Side-chain changes in a minibinder against NrdR

The target is the transcriptional repressor NrdR from Desulfotalea psychrophila: MKCPYCGHLDNKVIDSRINKDATITRRRRSCLACDQRFTTYERLEVMFPMLVKKDGRREAWDRHKLVVGIEKACEKRAVSRDKIDEFVDDIEHMLQDYGAKEISSSIVGEWVMERLPALDEVAYVRFASVYRQFKDVDEFMSELKNLLDARGGGDD

The starting design, and so the first lead, is a 94-residue minibinder: DEIFDRFAEAVAAGDVETIFELFNELGAGLDKKEFLKNQNEAKKLLLKRGKYEYYMFGIRQFNAIKAMKKKGYSKKEINKIVILYQKAEIKKLQ

Folding the sequences together gives this model.
């Protein structure tokens, strides 16, 4: 760390304090060349990709939106908040490791759906219904027509 | 939604008879013998591909019945379409 008074690079830490939630370390440093003291702050740099929605809009990752969705899926289930937090932490690690500046929201949804059965199978069914919902009968009829065309004819 | 909650439990448990009952509460007029026969065959074939494939089949049925009911489809029409969907899925998987 460059001394703000003389520019020397070598210093020693003479005091360290951590804030209540252990996310920031405050360090008091002494320059080894000029003996002047200065303060530095250390925090984890967390970089999440932007979410790309189905309509092409971009939004920042919001942990709270996922937590709320999992909580609703786990309503009346014996799944603790700590287990939900652990689940969401794992998704966030996958986001950090993704290695791109942007990710499709559908990819994140697939990650959640692949992992949710291990948390609770009923919660999985509830969550999947939100992500795979037909909005109207025309969407269902179109999918049914495609299935019938693949069969090669009706036996209704 | 209380009907959906019971449905989610029945699907996860593989309880086809409870699914039949819930779909009729939702507004479908399903033929019991034909529905149960097709649903059990579809369950057998879909579970070979994984739990996810079977769960999504049930969710699609639930959402389709709800959407058809909202659009004013009759019980007879809903039964015909649901049975046709079961048969189409079974044939695709064979």
């Amino acid at each position: 760390m460059k001394c703000p008074y003389c520019g020397h690079l070598d210093n020693k830490v003479i005091d360290s304090r951590i804030n209540k939630d252990a996310t920031i370390t405050r360090r008091r440093r002494s320059c080894l060349a000029c003996d002047q003291r200065f303060t530095t702050y250390e925090r984890l740099e967390v970089m999440f990709p932007m979410l790309v929605k189905k309509d092409g809009r971009r939004e920042a990752w919001d942990r709270h939106k996922l937590v709320v969705g999992i909580e609703k899926a786990c309503e009346k289930r014996a799944v603790s908040r700590d287990k939900i937090d652990e689940f969401v932490d794992d998704i966030e690690h996958m986001l950090q490791d993704y290695g791109a500046k942007e990710i499709s929201s559908s990819i994140v949804g697939e990650w959640v759906m692949e992992r949710l059965p291990a948390l609770d199978e009923v919660a999985y069914v509830r969550f999947a219904s939100v992500y795979r919902q037909f909005k109207d009968v025309d969407e269902f009829m179109s999918e049914l027509k495609n299935l019938l065309d693949a069969r090669g004819g009706g036996d209704d | 939604d209380e009907i959906f909650d019971r449905f989610a439990e029945a699907v996860a448990a593989g309880d086809v008879e409870t699914i039949f009952e819930l779909f009729n509460e939702l507004g479908a007029g399903l033929d019991k013998k034909e529905f149960l026969k097709n649903q059990n065959e579809a369950k057998k074939l879909l579970l070979k591909r994984g739990k996810y494939e079977y769960y999504m089949f049930g969710i699609r049925q639930f959402n389709a019945i709800k959407a058809m009911k909202k659009k004013g489809y009759s019980k007879k029409e809903i039964n015909k379409i649901v049975i046709l969907y079961q048969k189409a899925e079974i044939k695709k998987l064979q």

The site on NrdR is mostly helical. One stretch surrounds Val125 with Glu121, Tyr124, Arg126 and Ser129, and a loop carrying Arg132 and Phe134 leads to a greasier stretch running from Val137 through Phe140 to Leu148, with Arg151 at its end. The binder sets helix 1 against the first stretch and helix 5 against the second, while helix 4 spans both. All structures and binding outcomes here are computed predictions, not measurements.

The first round pairs Tyr85→His with Lys92→Arg, and predicted binding neither gains nor loses. In helix 5, the smaller His85 keeps the target's Phe140 and Leu144 but gives up Leu147, while Arg92 still meets Leu147 and adds Arg151. The binder's Asn63 also reaches the target's Phe134. These shifts may offset one another, and neither mutation is kept.

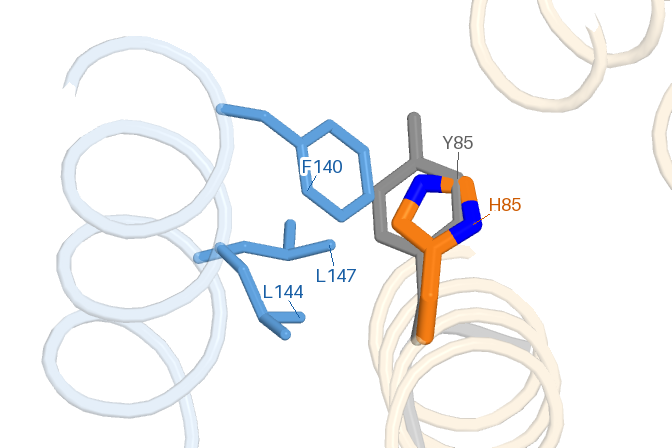
Tyr85→His beside Phe140, Leu144 and Leu147, with the old side chain gray, the new one orange and the target's residues blue. Dashes in these pictures mark polar contacts in a single prediction; the text follows the consensus of the predictions, so the two can differ.

Under Ala64→Gly, predicted affinity holds steady. The alanine methyl in helix 4 rests on the target's Phe140, which glycine hardly reaches, and the binder's Phe4 slips off the target's Val125. This design appears to tolerate both losses, and the current lead stands.

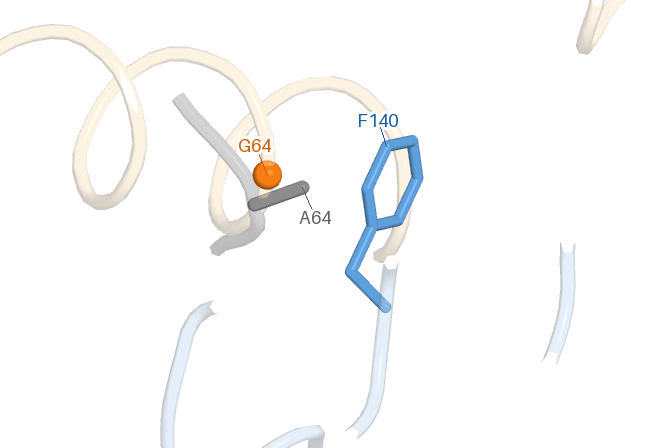
Ala64→Gly beside the target's Phe140.

Arg60→Lys leaves the binder predicted to bind much as before. Arginine lies against the target's Phe134 and forms a salt bridge with Glu143, and lysine does both as well. Either long, positive side chain seems to serve, and Arg60 stays.

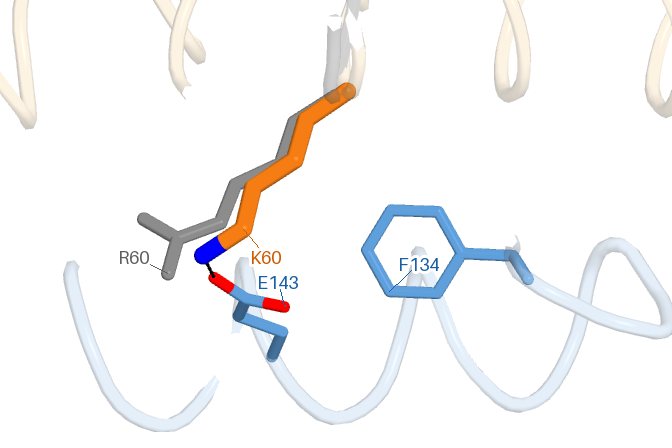
Arg60→Lys with the target's Phe134 and Glu143.

The Lys91→Thr form is predicted to grip the target less tightly. Lys91 lies along the target's Arg151, presumably through its methylene groups. Threonine is shorter and less at home in a helix, which could explain the loss, but the variant cannot be placed reliably on NrdR.

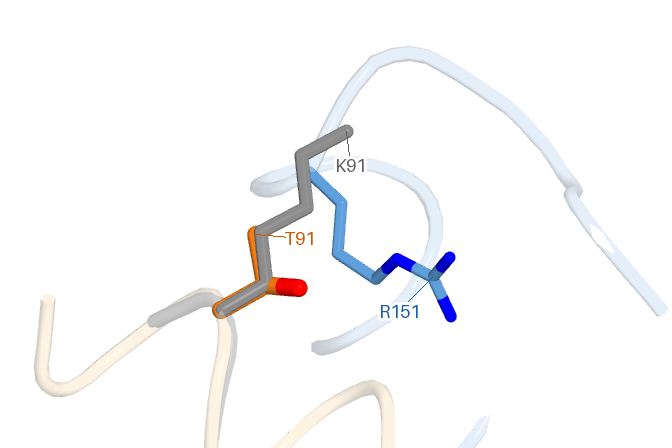
Lys91→Thr near the target's Arg151, with the variant laid onto the earlier design's pose.

Together, Asp5→Trp and Met68→Trp are a step backward in predicted binding. Asp5 forms a salt bridge with the target's Arg126, and Met68 leans on its Val137. Where the tryptophans settle is uncertain. Lost charge pairing and crowding are both plausible, and the pair does not let us separate them.

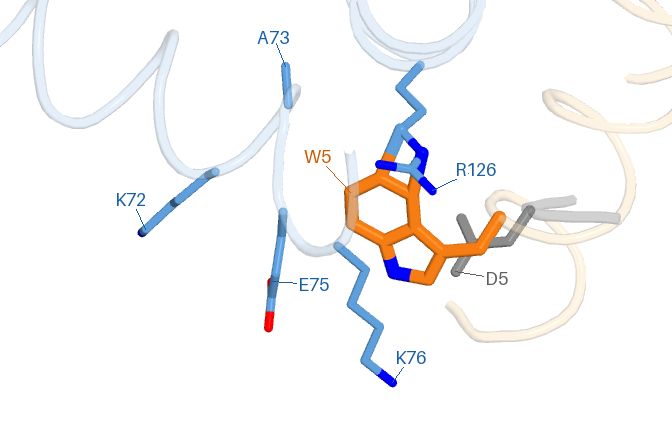
Asp5→Trp with the target's Lys72, Ala73, Glu75, Lys76 and Arg126.

With Tyr55→Arg, computed affinity goes down. The tyrosine hydrogen-bonds to the target's Glu121 while its ring covers Tyr124 and Val125. Arginine could in principle pair with the glutamate, but it is probably a poor substitute for the ring. Its actual contacts are unresolved.

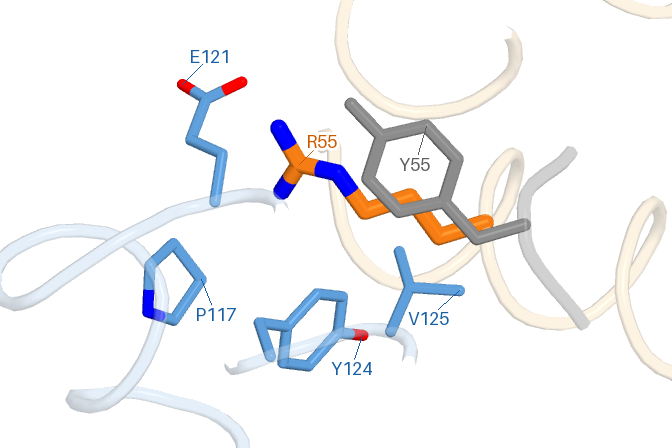
Tyr55→Arg among the target's Pro117, Glu121, Tyr124 and Val125.

Lys91→Trp is predicted to make the design bind worse, and it yields no dependable arrangement of the complex. Both a small and a bulky replacement now fall short of lysine, which suggests that a long, flexible chain suits the spot beside the target's Arg151.

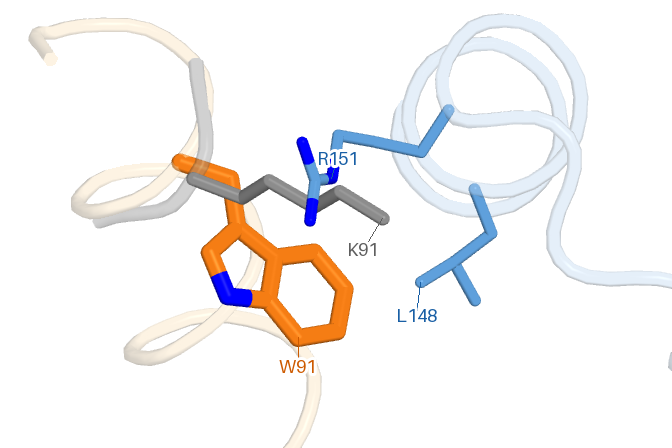
Lys91→Trp near the target's Leu148 and Arg151.

The Leu84→Met form is expected to hold on about as tightly as the current lead. Leucine sits against the target's Leu148, whereas methionine only grazes Leu144 and Leu148. Perhaps in compensation, the binder's Asn63 meets the target's Phe134, and its Lys71 forms a salt bridge with Asp138. The mutation is not carried forward.

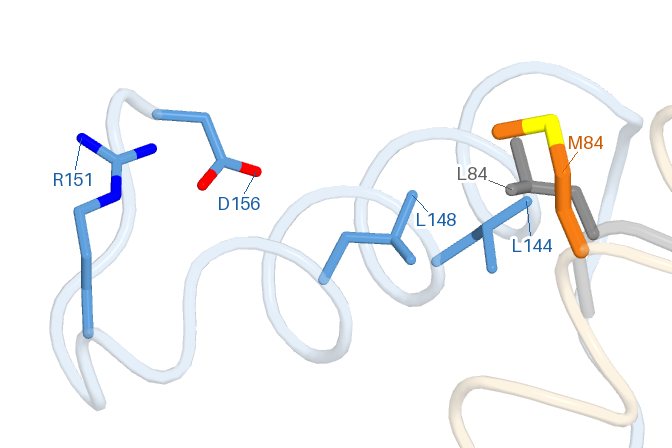
Leu84→Met with the target's Leu144, Leu148, Arg151 and Asp156.

For predicted binding, Lys87→Arg is neither a gain nor a loss. Neither side chain makes a lasting contact with NrdR, and the charge is conserved, so the interface has little to respond to. Lys87 stays.

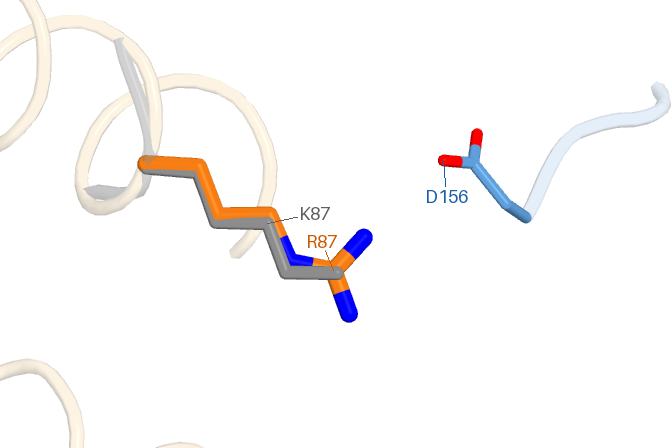
Lys87→Arg near the target's Asp156, with the old binder laid onto the new pose.

Under Tyr73→Phe, modelled affinity falls. Tyr73 reaches from a binder loop to the target's Val137, a contact that phenylalanine ought to manage too, yet the variant has no trustworthy placement. The contacts do not explain why the hydroxyl matters.

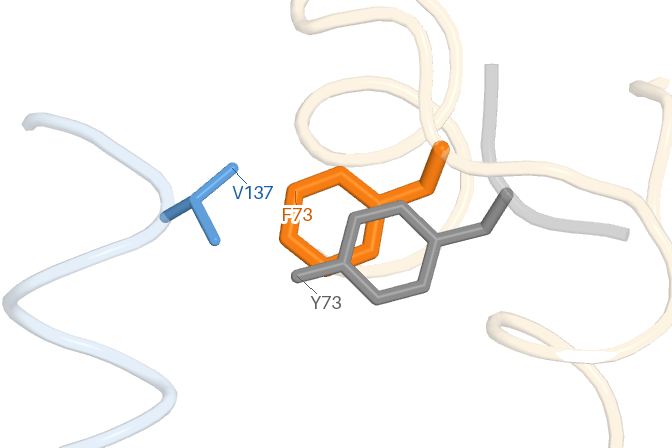
Tyr73→Phe beside the target's Val137.

Ile59→Gln makes for a weaker predicted binder. From helix 4, Ile59 nestles against the target's Val125, Ala128 and Ser129. The glutamine's position is uncertain, but burying an amide on this largely nonpolar patch would likely cost more in lost hydration than it returns.

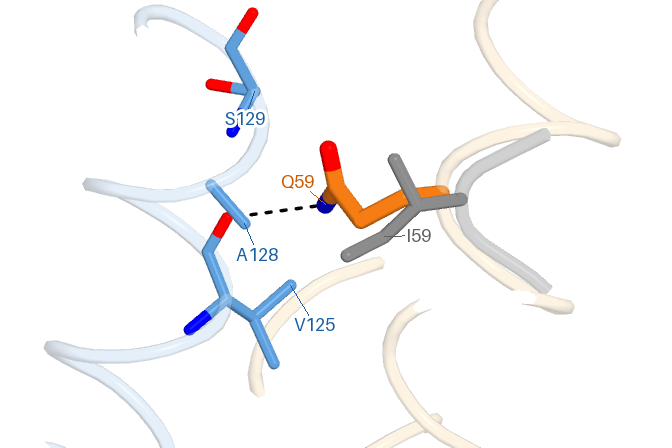
Ile59→Gln with the target's Val125, Ala128 and Ser129.

The Phe4→Leu form is predicted to grip far more tightly, and it becomes the current lead. Phenylalanine touches the target's Val125, Arg126 and Ser129, while leucine keeps only Arg126. The gains come elsewhere: the binder's Phe7 reaches Val125, Ala8 meets Arg126, and Asn63 hydrogen-bonds to the backbone of Ser129. My reading is that the ring props the surfaces apart and the smaller leucine lets them settle together.

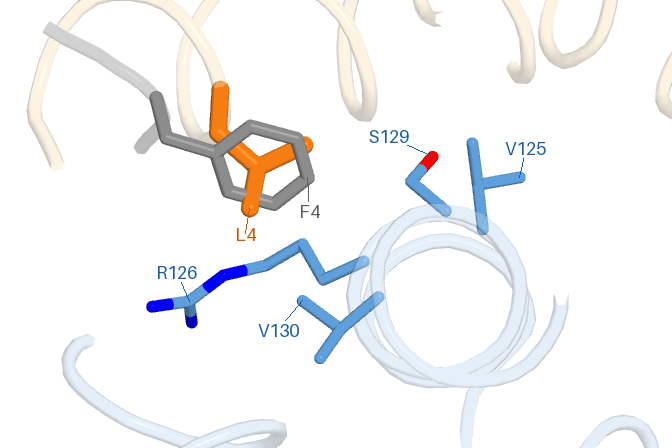
Phe4→Leu among the target's Val125, Arg126, Ser129 and Val130.

The next round repeats Ala64→Gly on this lead, where it is a large step backward in predicted binding. Glycine only brushes the target's Val137 and Phe140. The binder's Met68 picks up Phe140, but Leu84 loses Leu148, and Arg60 gains a salt bridge to the target's Glu139 while coming close to the like-charged Arg132. Since the same mutation is neutral in the starting design, the methyl may matter only once the interface is closely seated.

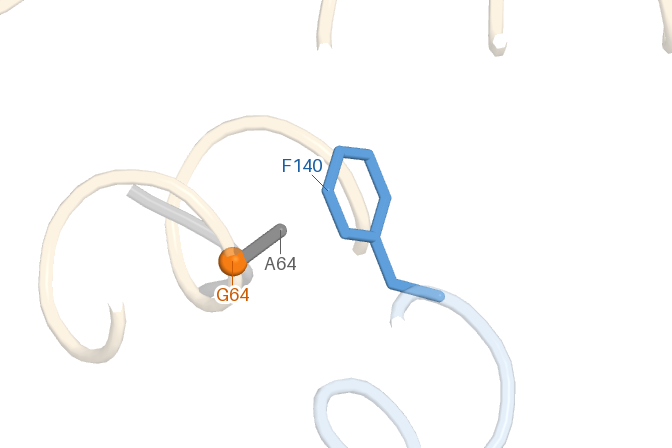
Ala64→Gly next to the target's Phe140.

With Tyr54→Trp, computed affinity stays about level. Neither ring has a steady partner on NrdR. Helix 5 does gain contacts, with Ala88 on the target's Leu148, Lys92 on Leu147 and a backbone hydrogen bond from Lys91 to Arg151, but they bring no clear benefit and the current lead is unchanged.

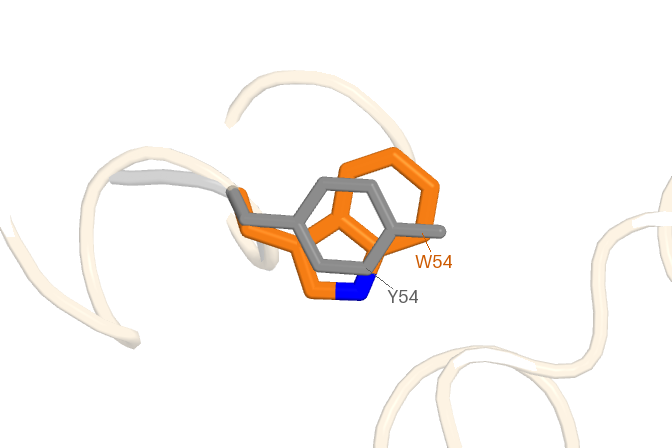
Tyr54→Trp, with the old binder laid onto the new pose and no target residue close enough to draw.

Leu84→Glu is predicted to make the design bind better, and it joins Leu4 in the current lead. Here the leucine lies against the target's Leu148 and Arg151, whereas glutamate only skims Leu144 and Leu148. Meanwhile the binder's Asn63 gains Phe134 and a hydrogen bond to the backbone of Arg132, and Lys92 meets Leu147. A negative charge near Arg151 might help, but no salt bridge appears, so the local contacts leave the gain unexplained.

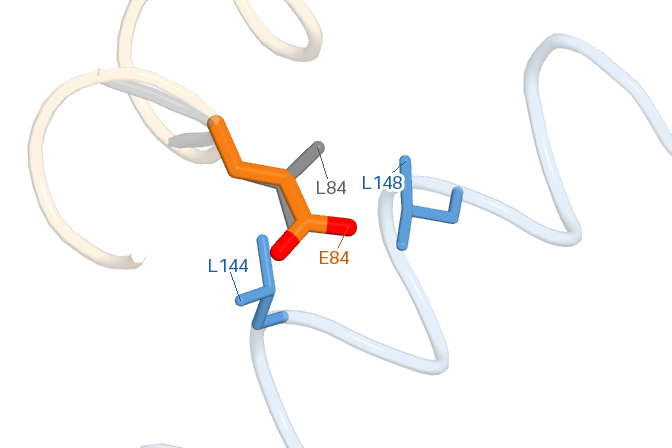
Leu84→Glu by the target's Leu144 and Leu148, with the old binder laid onto the new pose.

The form carrying Ala12→Val and Val82→Ile has a tighter predicted grip, and both mutations pass into the current lead. Ala12 scarcely reaches the target's Val122, while valine fills out against both Glu121 and Val122. The binder's Leu4 on Arg126 and Glu84 on Leu148 also show up as gains. Position 82 has no stable target contact before or after, so Val12 is the more obvious explanation, but neither mutation is tested alone.

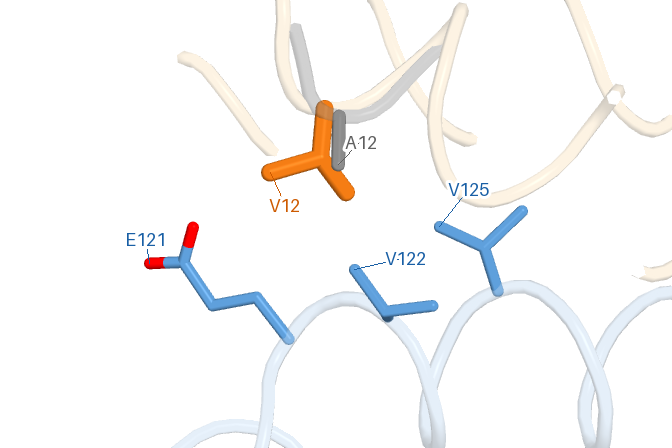
Ala12→Val with the target's Glu121, Val122 and Val125.

Under Ala8→Trp, predicted affinity drops steeply. Tryptophan meets the target's Val125 and Arg126 just as alanine does, but the binder's Leu4 comes off Arg126 and its Phe7 off Val125. The indole probably wedges helix 1 away from the surface, and a new salt bridge from the binder's Asp5 to the target's Lys76 does not make up for it.

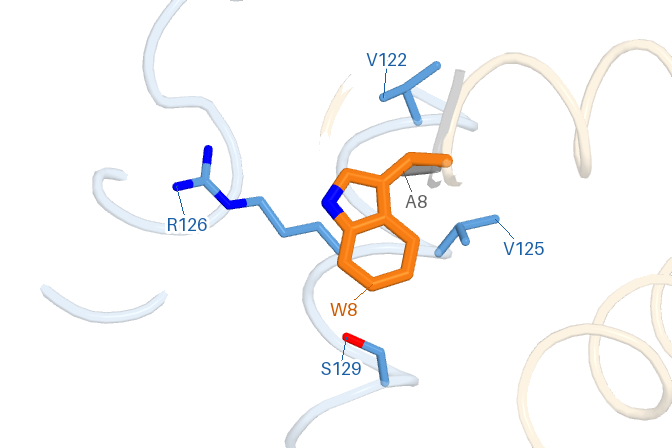
Ala8→Trp among the target's Val122, Val125, Arg126 and Ser129.

Leu4→Gln with Ala67→Val makes predicted binding far worse. Gln4 trades leucine's packing against the target's Arg126 for a hydrogen bond to that residue's backbone and a contact with Ser129. Val67 keeps Val137 and adds Met141. The binder's Asp5, Arg60 and Lys80 gain some packing, but Phe7 leaves Val125, Arg60 loses its salt bridge to Glu143, and Asn63 loses its bond to Arg132. The interface seems to shift, and either mutation could be responsible.

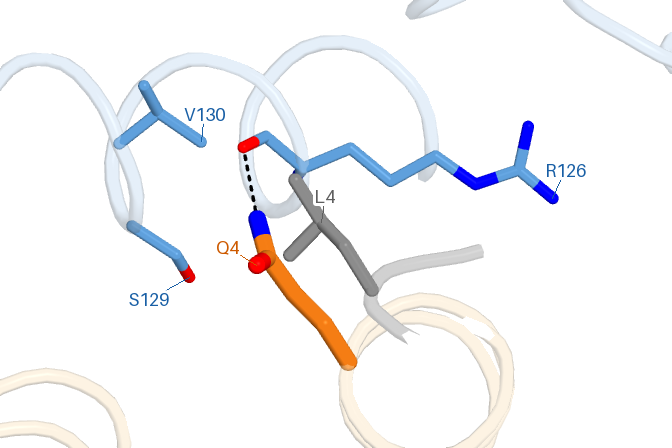
Leu4→Gln with the target's Arg126, Ser129 and Val130.

The best design overall carries Phe4→Leu, Ala12→Val, Val82→Ile and Leu84→Glu. It is predicted to bind far better than the start, with a confidently modelled interface, and its sequence is: DEILDRFAEAVVAGDVETIFELFNELGAGLDKKEFLKNQNEAKKLLLKRGKYEYYMFGIRQFNAIKAMKKKGYSKKEINKIIIEYQKAEIKKLQ

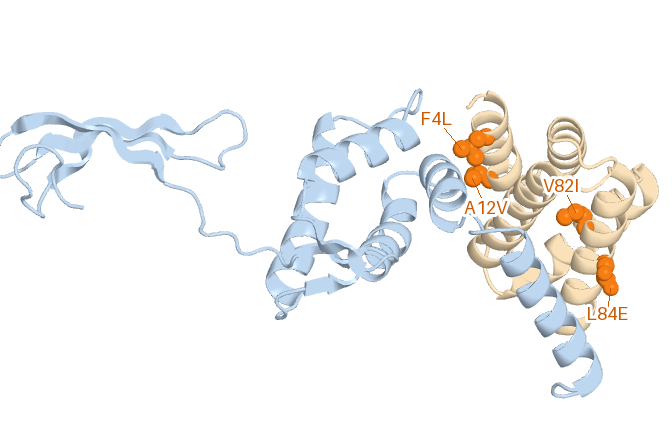
The whole final complex, with the target pale blue, the binder pale orange and the side chains that differ from the start as orange spheres.

What the predictions favor most clearly is a close fit of helix 1 around the target's Val125 and Arg126. That means leucine rather than phenylalanine at binder position 4 and a small residue at 8, which appears to let Phe7 reach the surface. Valine at 12 is favored in company with Ile82. Alongside them, the binder's Asp5 and Glu9 pair with the target's Arg126 and Arg77.

On helix 4, the preferred design keeps a tyrosine at 55 for both its ring and its hydrogen bond, a nonpolar isoleucine at 59, a positive residue at 60 facing the target's Glu143, and alanine at 64 against Phe140. Asn63 is never varied, but its hydrogen bonds to the target's backbone accompany predicted gains. Farther along, the binder's Tyr73, Ile81 and Tyr85 cover the greasy stretch, glutamate outranks leucine at 84, and lysine is the best residue tried at 91.

The predictions argue against bulk at position 8, arginine at 55, glutamine at 59, removing the hydroxyl at 73, and glycine at 64 once Leu4 is in place. They also favor judging a side chain by how it lets its neighbors sit on NrdR, since a residue that touches less of the target can still give the better predicted binder.